Scientist: The target is a von Hippel-Lindau disease tumour suppressor beta domain-containing protein from Nitrospirillum.

Target sequence: MKYQVLRRSIMRKFAFFCALAFPLLSASYASAQQCDNQQEPSPQTRVKSGLSLQNTTNSQINVLWAGFDGVLTHYTTLQPKQTADFVTYVGHIWYLEAFTPSGAVCLGPIRPVQASACKMKISLQGGDFAYEQQGCQVE

Starting minibinder sequence: EEELEVIVEYEDDDIDVTAEWNEDEDDPNSFTVTYEDKDTGEESSFTVSYMPVMLDDGDVQTISTPASSDDDEDGYLTFKFIFKFEDQ

In silico complex, binder last:
Amino acid sequence: MKYQVLRRSIMRKFAFFCALAFPLLSASYASAQQCDNQQEPSPQTRVKSGLSLQNTTNSQINVLWAGFDGVLTHYTTLQPKQTADFVTYVGHIWYLEAFTPSGAVCLGPIRPVQASACKMKISLQGGDFAYEQQGCQVE
Amino acid sequence: EEELEVIVEYEDDDIDVTAEWNEDEDDPNSFTVTYEDKDTGEESSFTVSYMPVMLDDGDVQTISTPASSDDDEDGYLTFKFIFKFEDQ
């Protein structure tokens, strides 16, 4: 077992007010494939869960979190064949984004629905996301 | 104000690992892990991001990545990140 240690001073902010969510009923079959920057906000609940994302593709996948204001925040980028496991909360809202030669593709919203981790195995089929999941709600 | 300590654990003897805070104002809650194969000198890196307001003391994140570029087989490296928060 080997390790490195990083240290810094931080200020944690526990209070954040969310803008009112407006219902976006536009389901579109159109060519817009990139994730929209404004989404339904994640709730401020702290019922612990986890998110386990396995990138089975040869592409990078951006992992985006819908903030408490509904703005998508880049959380991390999964390199090809990486798996990431991280802390989240039940009902928090996540999106995946990839850029292909033919354009961006988006998958989401993805919501952990229980205390055990929301697990996703992600592939690209025909330029679109395909997935297997356990413990998630995917729309 | 708190002190954040991130412990980066790994078990592979064949790599050298460094971790460095990202000092970019646009990416304030992240660090970069760089690992280098001791035999070939090949270097790889990835960014680890976190949200301090969503983490409790002792929370863990992990990244598993292929050890070699040529195999979908069983050679993975696993990095474990333990977040410790202490009052100053």

Colleague: Every structure and binding outcome here comes from prediction, not measurement.

Scientist: Would changing the binder's tryptophan 21 to phenylalanine and aspartate 56 to methionine disrupt binding?

Colleague: Yes, predicted binding is severely disrupted, so the starting design remains our reference. Phe21 still rests against target Leu6, Arg7 and Arg8, but lacks tryptophan's hydrogen bond to the Arg7 backbone. Met56 trades salt bridges with target Arg46 and Lys48 for packing against Lys48 and Tyr89. Losing a negative charge beside that basic pair may be costly, though neither replacement is isolated.

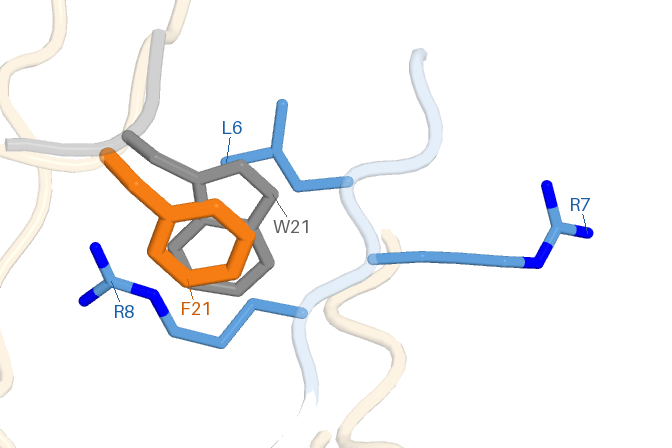
Binder tryptophan 21 to phenylalanine beside target Leu6, Arg7 and Arg8, with the old side chain gray, the new one orange and the target blue. Dashes in these pictures mark polar contacts in a single prediction; the text goes by what most predictions agree on, which may be fewer bonds.

Scientist: What happens when the binder carries methionine 54 to aspartate and phenylalanine 85 to tyrosine?

Colleague: Predicted binding deteriorates sharply. The binder's loop residue Met54 lies against target Trp65, Tyr89 and His92. Asp54 gives up that packing and forms a salt bridge with target Arg46, while Tyr85 keeps the contacts with target Ile10 and Arg12. The aromatic patch probably prefers a flexible, nonpolar side chain to a short, charged one.

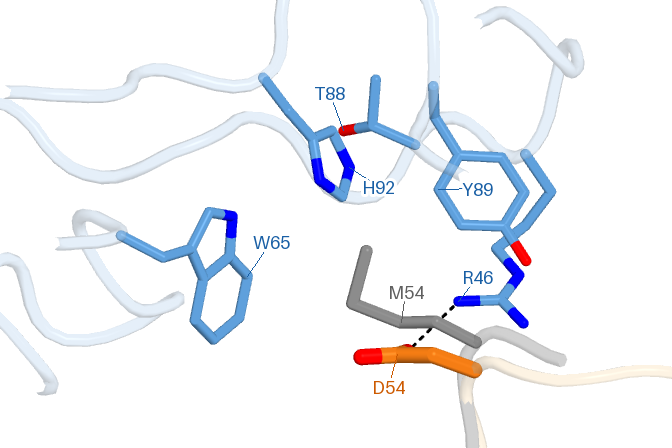
Binder methionine 54 to aspartate among target Arg46, Trp65, Tyr89 and His92.

Scientist: Does the design with glutamate 2 to asparagine and valine 17 to aspartate bind less or more avidly than the reference?

Colleague: About equally avidly, by prediction, so the reference stays. Asn2 keeps the backbone hydrogen bond with target Ile10 but loses the salt bridge to Arg12. Asp17 loses a backbone hydrogen bond to target Gln4 and only grazes Lys2. Neither lost interaction seems essential.

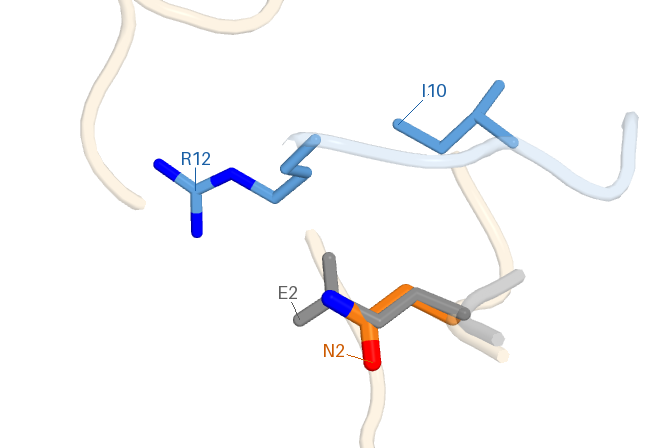
Binder glutamate 2 to asparagine beside target Ile10 and Arg12.

Scientist: Would threonine 47 to histidine and glutamine 61 to arginine disrupt binding?

Colleague: Yes, modelled binding is badly disrupted. His47 retains the backbone hydrogen bond to target Thr76, and Arg61 still hydrogen-bonds to target Tyr75 and contacts Phe86, adding packing against Tyr75. Neighbouring binder Thr62 loses a hydrogen bond to target Asp85, but the contacts hardly explain so large a drop.

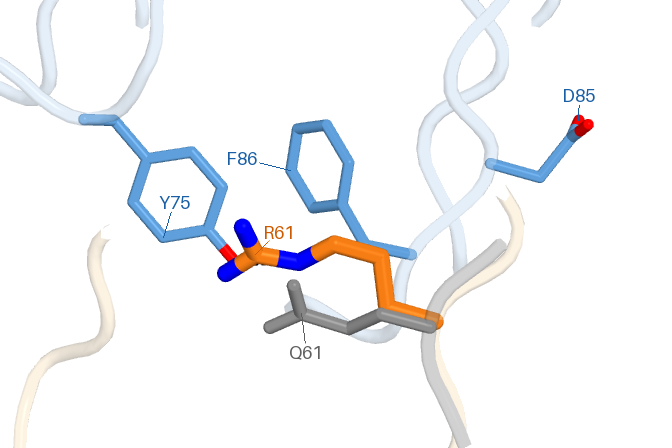
Binder glutamine 61 to arginine beside target Tyr75, Asp85 and Phe86.

Scientist: What happens with valine 6 to phenylalanine and valine 8 to alanine?

Colleague: Binding is expected to deteriorate. Both positions lie in the binder's first strand and keep their backbone pairing, with target Leu6 and Gln4 respectively. Phe6 even adds packing against Leu6. The cost may lie in the strand itself, since valine's branched side chain favors an extended backbone more than alanine does.

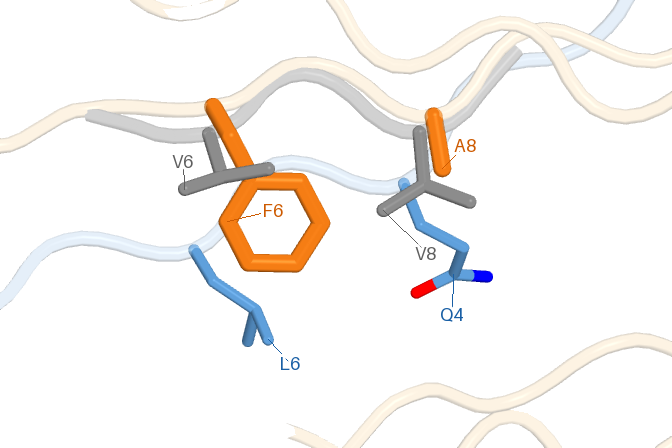
Binder valine 6 to phenylalanine and valine 8 to alanine opposite target Gln4 and Leu6.

Scientist: Is binding less or more avid with asparagine 22 to aspartate and phenylalanine 31 to methionine?

Colleague: About equally avid in the prediction, so neither is kept. Binder loop position 22 only brushes target Arg8 either way. In the third strand, Met31 takes over phenylalanine's contact with target Leu6, suggesting that a nonpolar side chain can serve there without a ring.

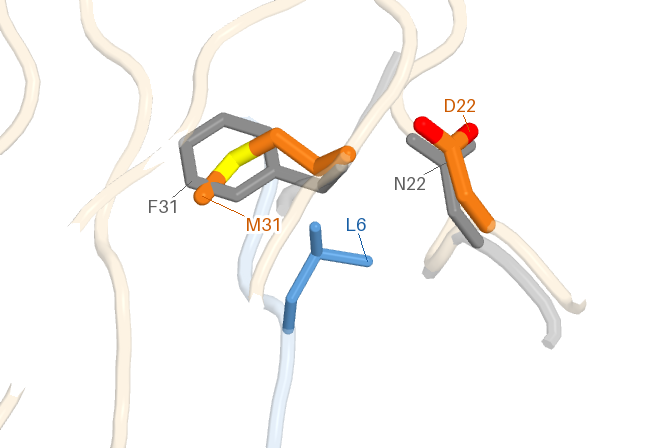
Binder phenylalanine 31 to methionine and asparagine 22 to aspartate, with target Leu6.

Scientist: Would tryptophan 21 to tyrosine and glutamate 23 to histidine disrupt binding?

Colleague: No, predicted binding looks undisturbed, and the reference stands. Tyr21 covers target Leu6, Arg7 and Arg8 without the hydrogen bond to Arg7. His23 loses the salt bridge to target Arg8, which gains a hydrogen bond from binder Tyr50. Tryptophan's bond thus seems dispensable, casting more suspicion on the earlier loss of binder Asp56.

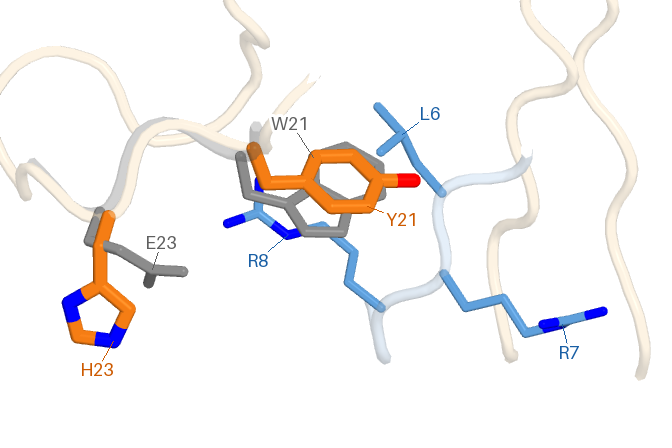
Binder tryptophan 21 to tyrosine and glutamate 23 to histidine, with target Leu6, Arg7 and Arg8.

Scientist: What happens when the binder carries tyrosine 10 to phenylalanine and valine 53 to phenylalanine?

Colleague: Predicted binding improves, and this design becomes the reference. Phe10 keeps tyrosine's contacts with target Lys2 and Tyr3. Where Val53 leans on target Arg12, Phe53 reaches Trp65 and Phe68, retaining the backbone hydrogen bond to Arg46. Nearby, binder Met51 and Met54 add contacts with target Thr73 and Trp94, respectively. Fuller coverage of the aromatic patch is a plausible cause, although the replacements come together.

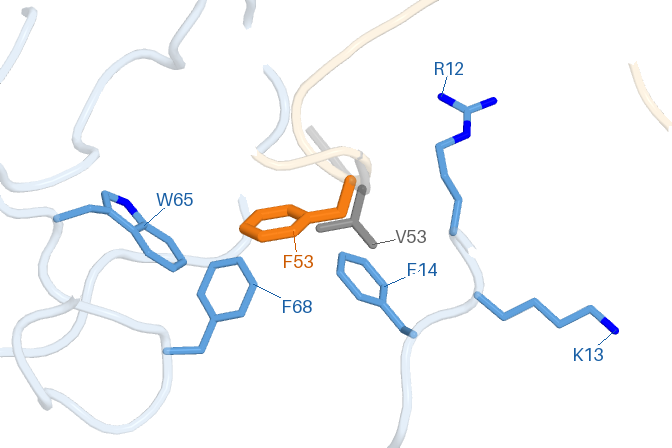
Binder valine 53 to phenylalanine among target Arg12, Trp65 and Phe68.

Scientist: Does adding phenylalanine 10 to leucine and methionine 51 to phenylalanine make binding less or more avid?

Colleague: More avid, by prediction, so both join the reference. Leu10 keeps its backbone pairing with target Lys2 but sheds the packing against Lys2 and Tyr3, while binder Asp16 gains a salt bridge to Lys2. Phe51 meets target Trp65, Thr73 and Tyr75, as methionine does. A rigid ring may fit that largely aromatic surface better, but its share of the gain is uncertain.

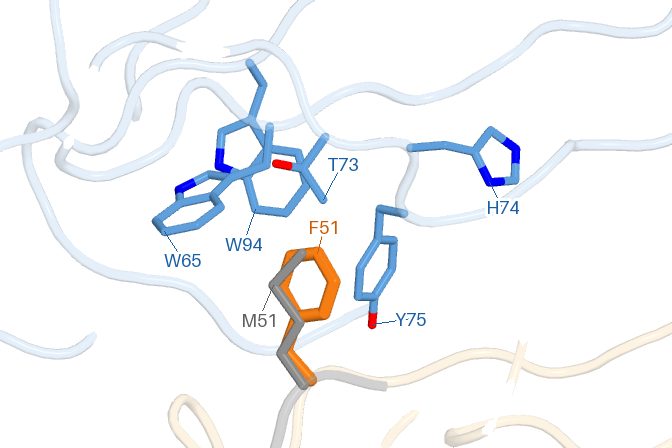
Binder methionine 51 to phenylalanine beside target Trp65, Thr73 and Tyr75.

Scientist: Would glutamate 11 to tyrosine and tyrosine 50 to arginine disrupt binding?

Colleague: Yes, computed binding falls steeply. Binder position 11 still touches target Met1, and Arg50 lies against target Tyr75, which tyrosine only skims. However, binder Gln61 loses its hydrogen bonds to target Tyr75 and Val87, and binder Leu55 also leaves Val87. Arginine may unsettle the surrounding loop, outweighing its own added contact.

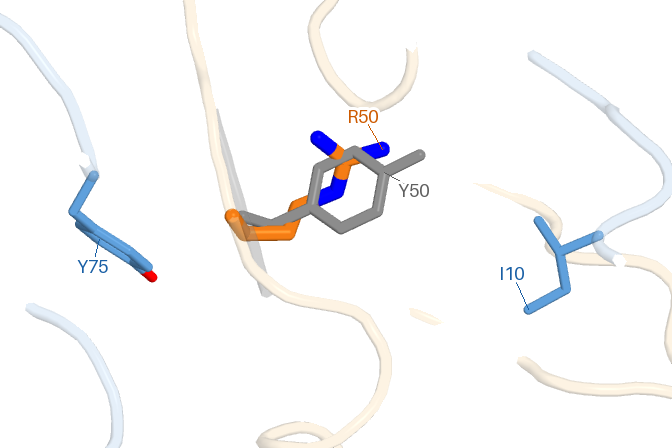
Binder tyrosine 50 to arginine, with target Ile10 and Tyr75.

Scientist: What happens with glutamate 2 to arginine and valine 8 to isoleucine?

Colleague: Binding is expected to stay level, leaving the reference unchanged. Both keep their backbone pairing. Arg2 loses the salt bridge to target Arg12, again suggesting that it is optional. Ile8 shifts its packing from target Gln4 to Leu6 and preserves the branching that suits a strand.

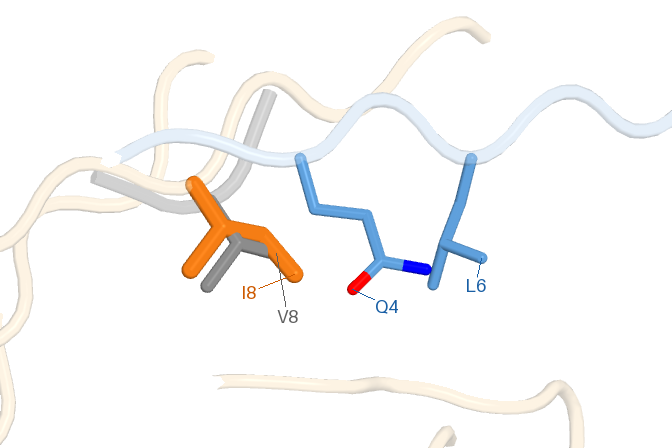
Binder valine 8 to isoleucine beside target Gln4 and Leu6.

Scientist: Does the design with leucine 4 to isoleucine and serine 64 to proline bind less or more avidly?

Colleague: Far less avidly, according to the prediction. In the reference, binder Leu4 pairs with the backbone of target Arg8, and binder Ser64 with that of target Thr83. The new design cannot be placed reliably, so its contacts are unknown. Proline lacks a backbone amide hydrogen and distorts strands, so it plausibly breaks the pairing of the binder's fifth strand.

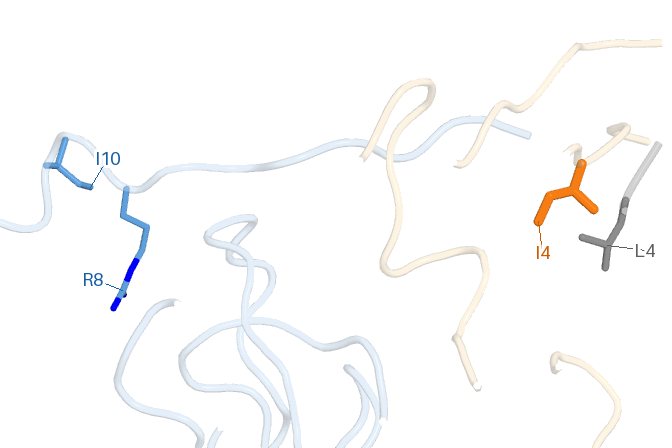
Binder leucine 4 to isoleucine, with target Arg8 and Ile10.

Scientist: Would glutamate 2 to phenylalanine and valine 6 to alanine disrupt binding?

Colleague: Yes, predicted binding weakens. Phe2 replaces the salt bridge to target Arg12 with packing, and Ala6 stays paired with target Leu6. Since binder position 2 tolerates other replacements, I suspect the loss of Val6. Both designs that replace it fare worse, though neither changes it alone.

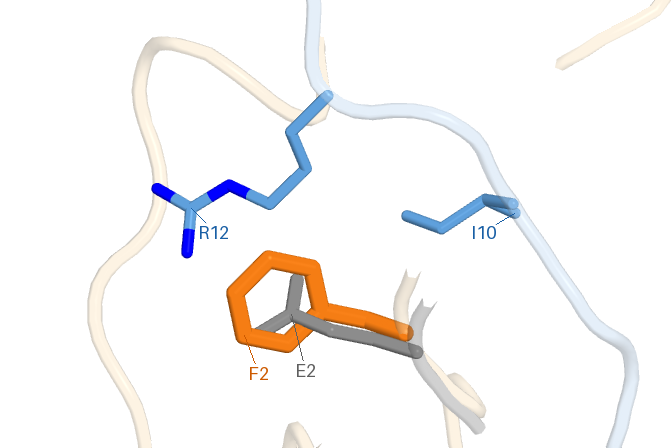
Binder glutamate 2 to phenylalanine beside target Ile10 and Arg12.

Scientist: What happens when the binder carries glutamine 61 to phenylalanine and phenylalanine 85 to glutamine?

Colleague: Modelled binding deteriorates. Phe61 spreads over target Tyr75, Thr76, Ala84 and Phe86, but cannot make glutamine's hydrogen bonds to Tyr75 and the Val87 backbone. Gln85 gives up packing against target Ile10 and Arg12, scarcely reaching Ile10. Either loss could outweigh the new ring's contacts.

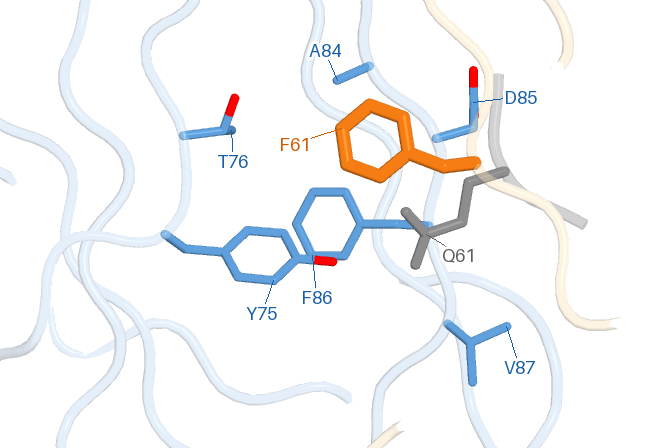
Binder glutamine 61 to phenylalanine among target Tyr75, Thr76, Ala84, Phe86 and Val87.

Scientist: Is binding less or more avid with tyrosine 50 to glutamine and phenylalanine 53 to isoleucine?

Colleague: Much less avid, by prediction. Ile53 keeps target Phe68 and picks up Phe14, but loses Trp65. Gln50 makes no lasting target contact, where tyrosine makes a faint one with Tyr75. Uncovering Trp65 may matter, but both designs lacking binder Tyr50 do very poorly, hinting that it supports the loop's shape.

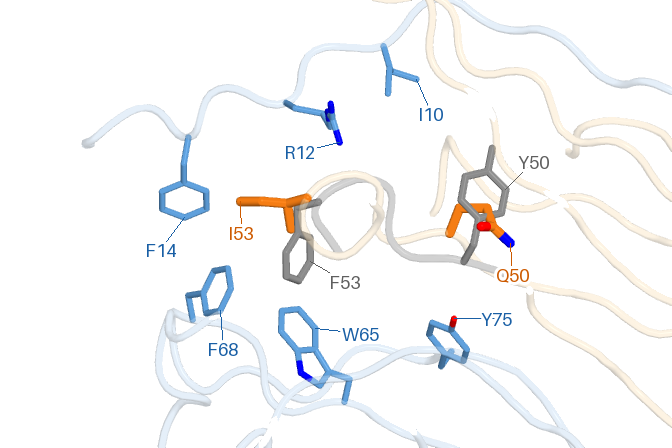
Binder phenylalanine 53 to isoleucine and tyrosine 50 to glutamine, with target Phe14, Trp65, Phe68 and Tyr75.

Scientist: Would leucine 4 to lysine and aspartate 12 to leucine disrupt binding?

Colleague: Yes, binding is predicted to weaken. The binder's first strand slips along its partner: position 4 pairs with target Ile10 instead of Arg8, and position 2 with target Arg12 instead of Ile10. Leu12 now pairs with target Lys2, which aspartate hardly reaches. Nonpolar packing between binder position 4 and target Ile10 may help hold the original alignment.

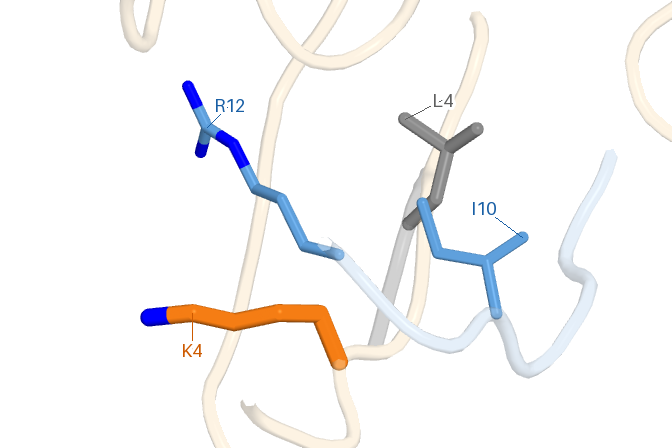
Binder leucine 4 to lysine beside target Ile10 and Arg12, with the old binder laid onto the new pose.

Scientist: What happens with isoleucine 15 to threonine and glutamate 23 to threonine?

Colleague: Predicted binding stays level, so neither is carried forward. Binder position 15, in the second strand, has only a glancing contact with target Lys2 before and after. Thr23 loses the salt bridge to target Arg8, which again appears expendable.

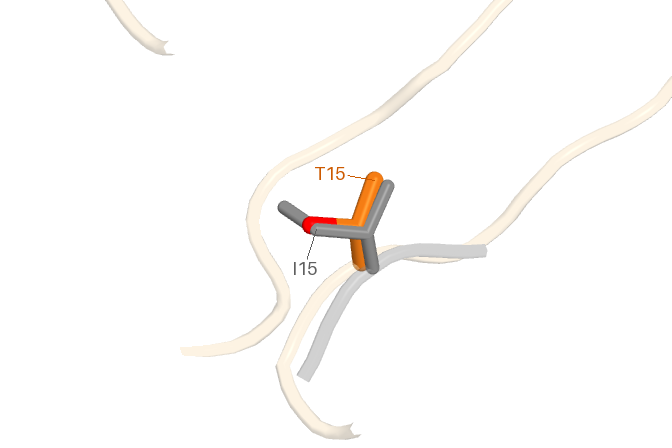
Binder isoleucine 15 to threonine, with no target residue close enough to be drawn.

Scientist: Does the design with glutamate 1 to isoleucine and leucine 4 to valine bind less or more avidly?

Colleague: About equally avidly in the prediction, and the reference holds. Ile1 loosens glutamate's contacts with target Ser9 and Met11. Val4 keeps the pairing with target Arg8 and the packing against Ile10, and also leans on Arg8. A smaller nonpolar side chain seems sufficient to preserve the alignment.

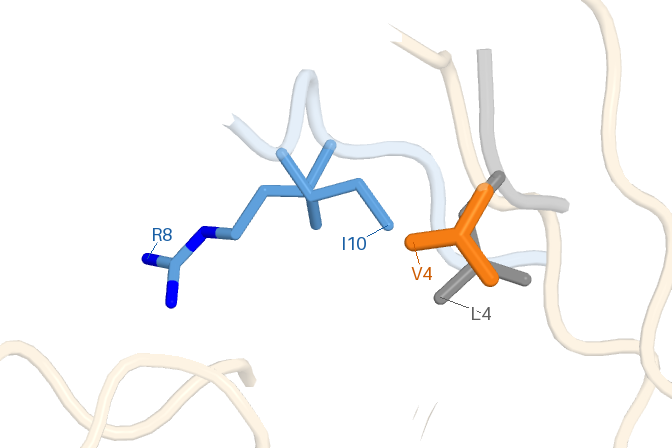
Binder leucine 4 to valine beside target Arg8 and Ile10.

Scientist: Which design is best overall?

Colleague: The one carrying tyrosine 10 to leucine, methionine 51 to phenylalanine and valine 53 to phenylalanine. Its predicted binding is far better than the starting design's, and its interface is modelled confidently.

Final sequence: EEELEVIVELEDDDIDVTAEWNEDEDDPNSFTVTYEDKDTGEESSFTVSYFPFMLDDGDVQTISTPASSDDDEDGYLTFKFIFKFEDQ

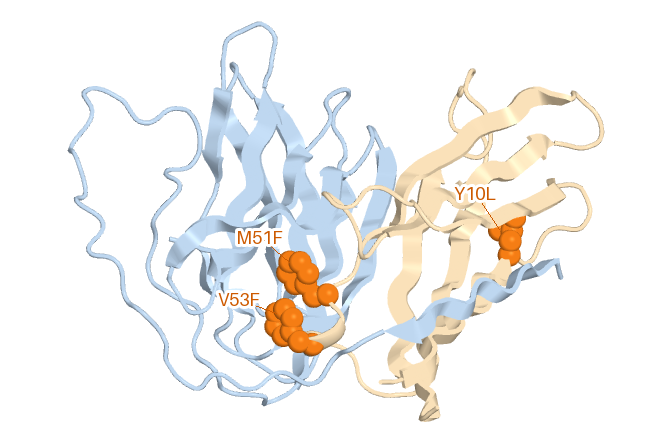
The final complex, with the target pale blue, the binder pale orange and the side chains that differ from the start as orange spheres.

Scientist: What does this target want from a binder?

Colleague: The predictions favor two paired strands and a hydrophobic loop, though replacements made in pairs leave individual roles inferred. The binder's first strand follows target Lys2 to Ile10, favoring leucine or valine at binder position 4, valine at 6, and valine or isoleucine at 8. Its fifth strand pairs with target Thr83 and Asp85, with binder Gln61 hydrogen-bonding alongside.

In the loop, binder Phe51, Phe53 and Met54 cover the aromatic patch around target Trp65, while binder Asp56 supplies a negative charge for target Arg46 and Lys48. The binder's Tyr50 and Phe85 look worth keeping, as do an aromatic residue at 21 and a nonpolar one at 31. Salt bridges from binder positions 2 and 23 seem optional.

The predictions disfavor designs with proline at binder position 64, lysine at 4, aspartate at 54, methionine at 56, or arginine or phenylalanine at 61, and those that trade the first strand's valines for alanine.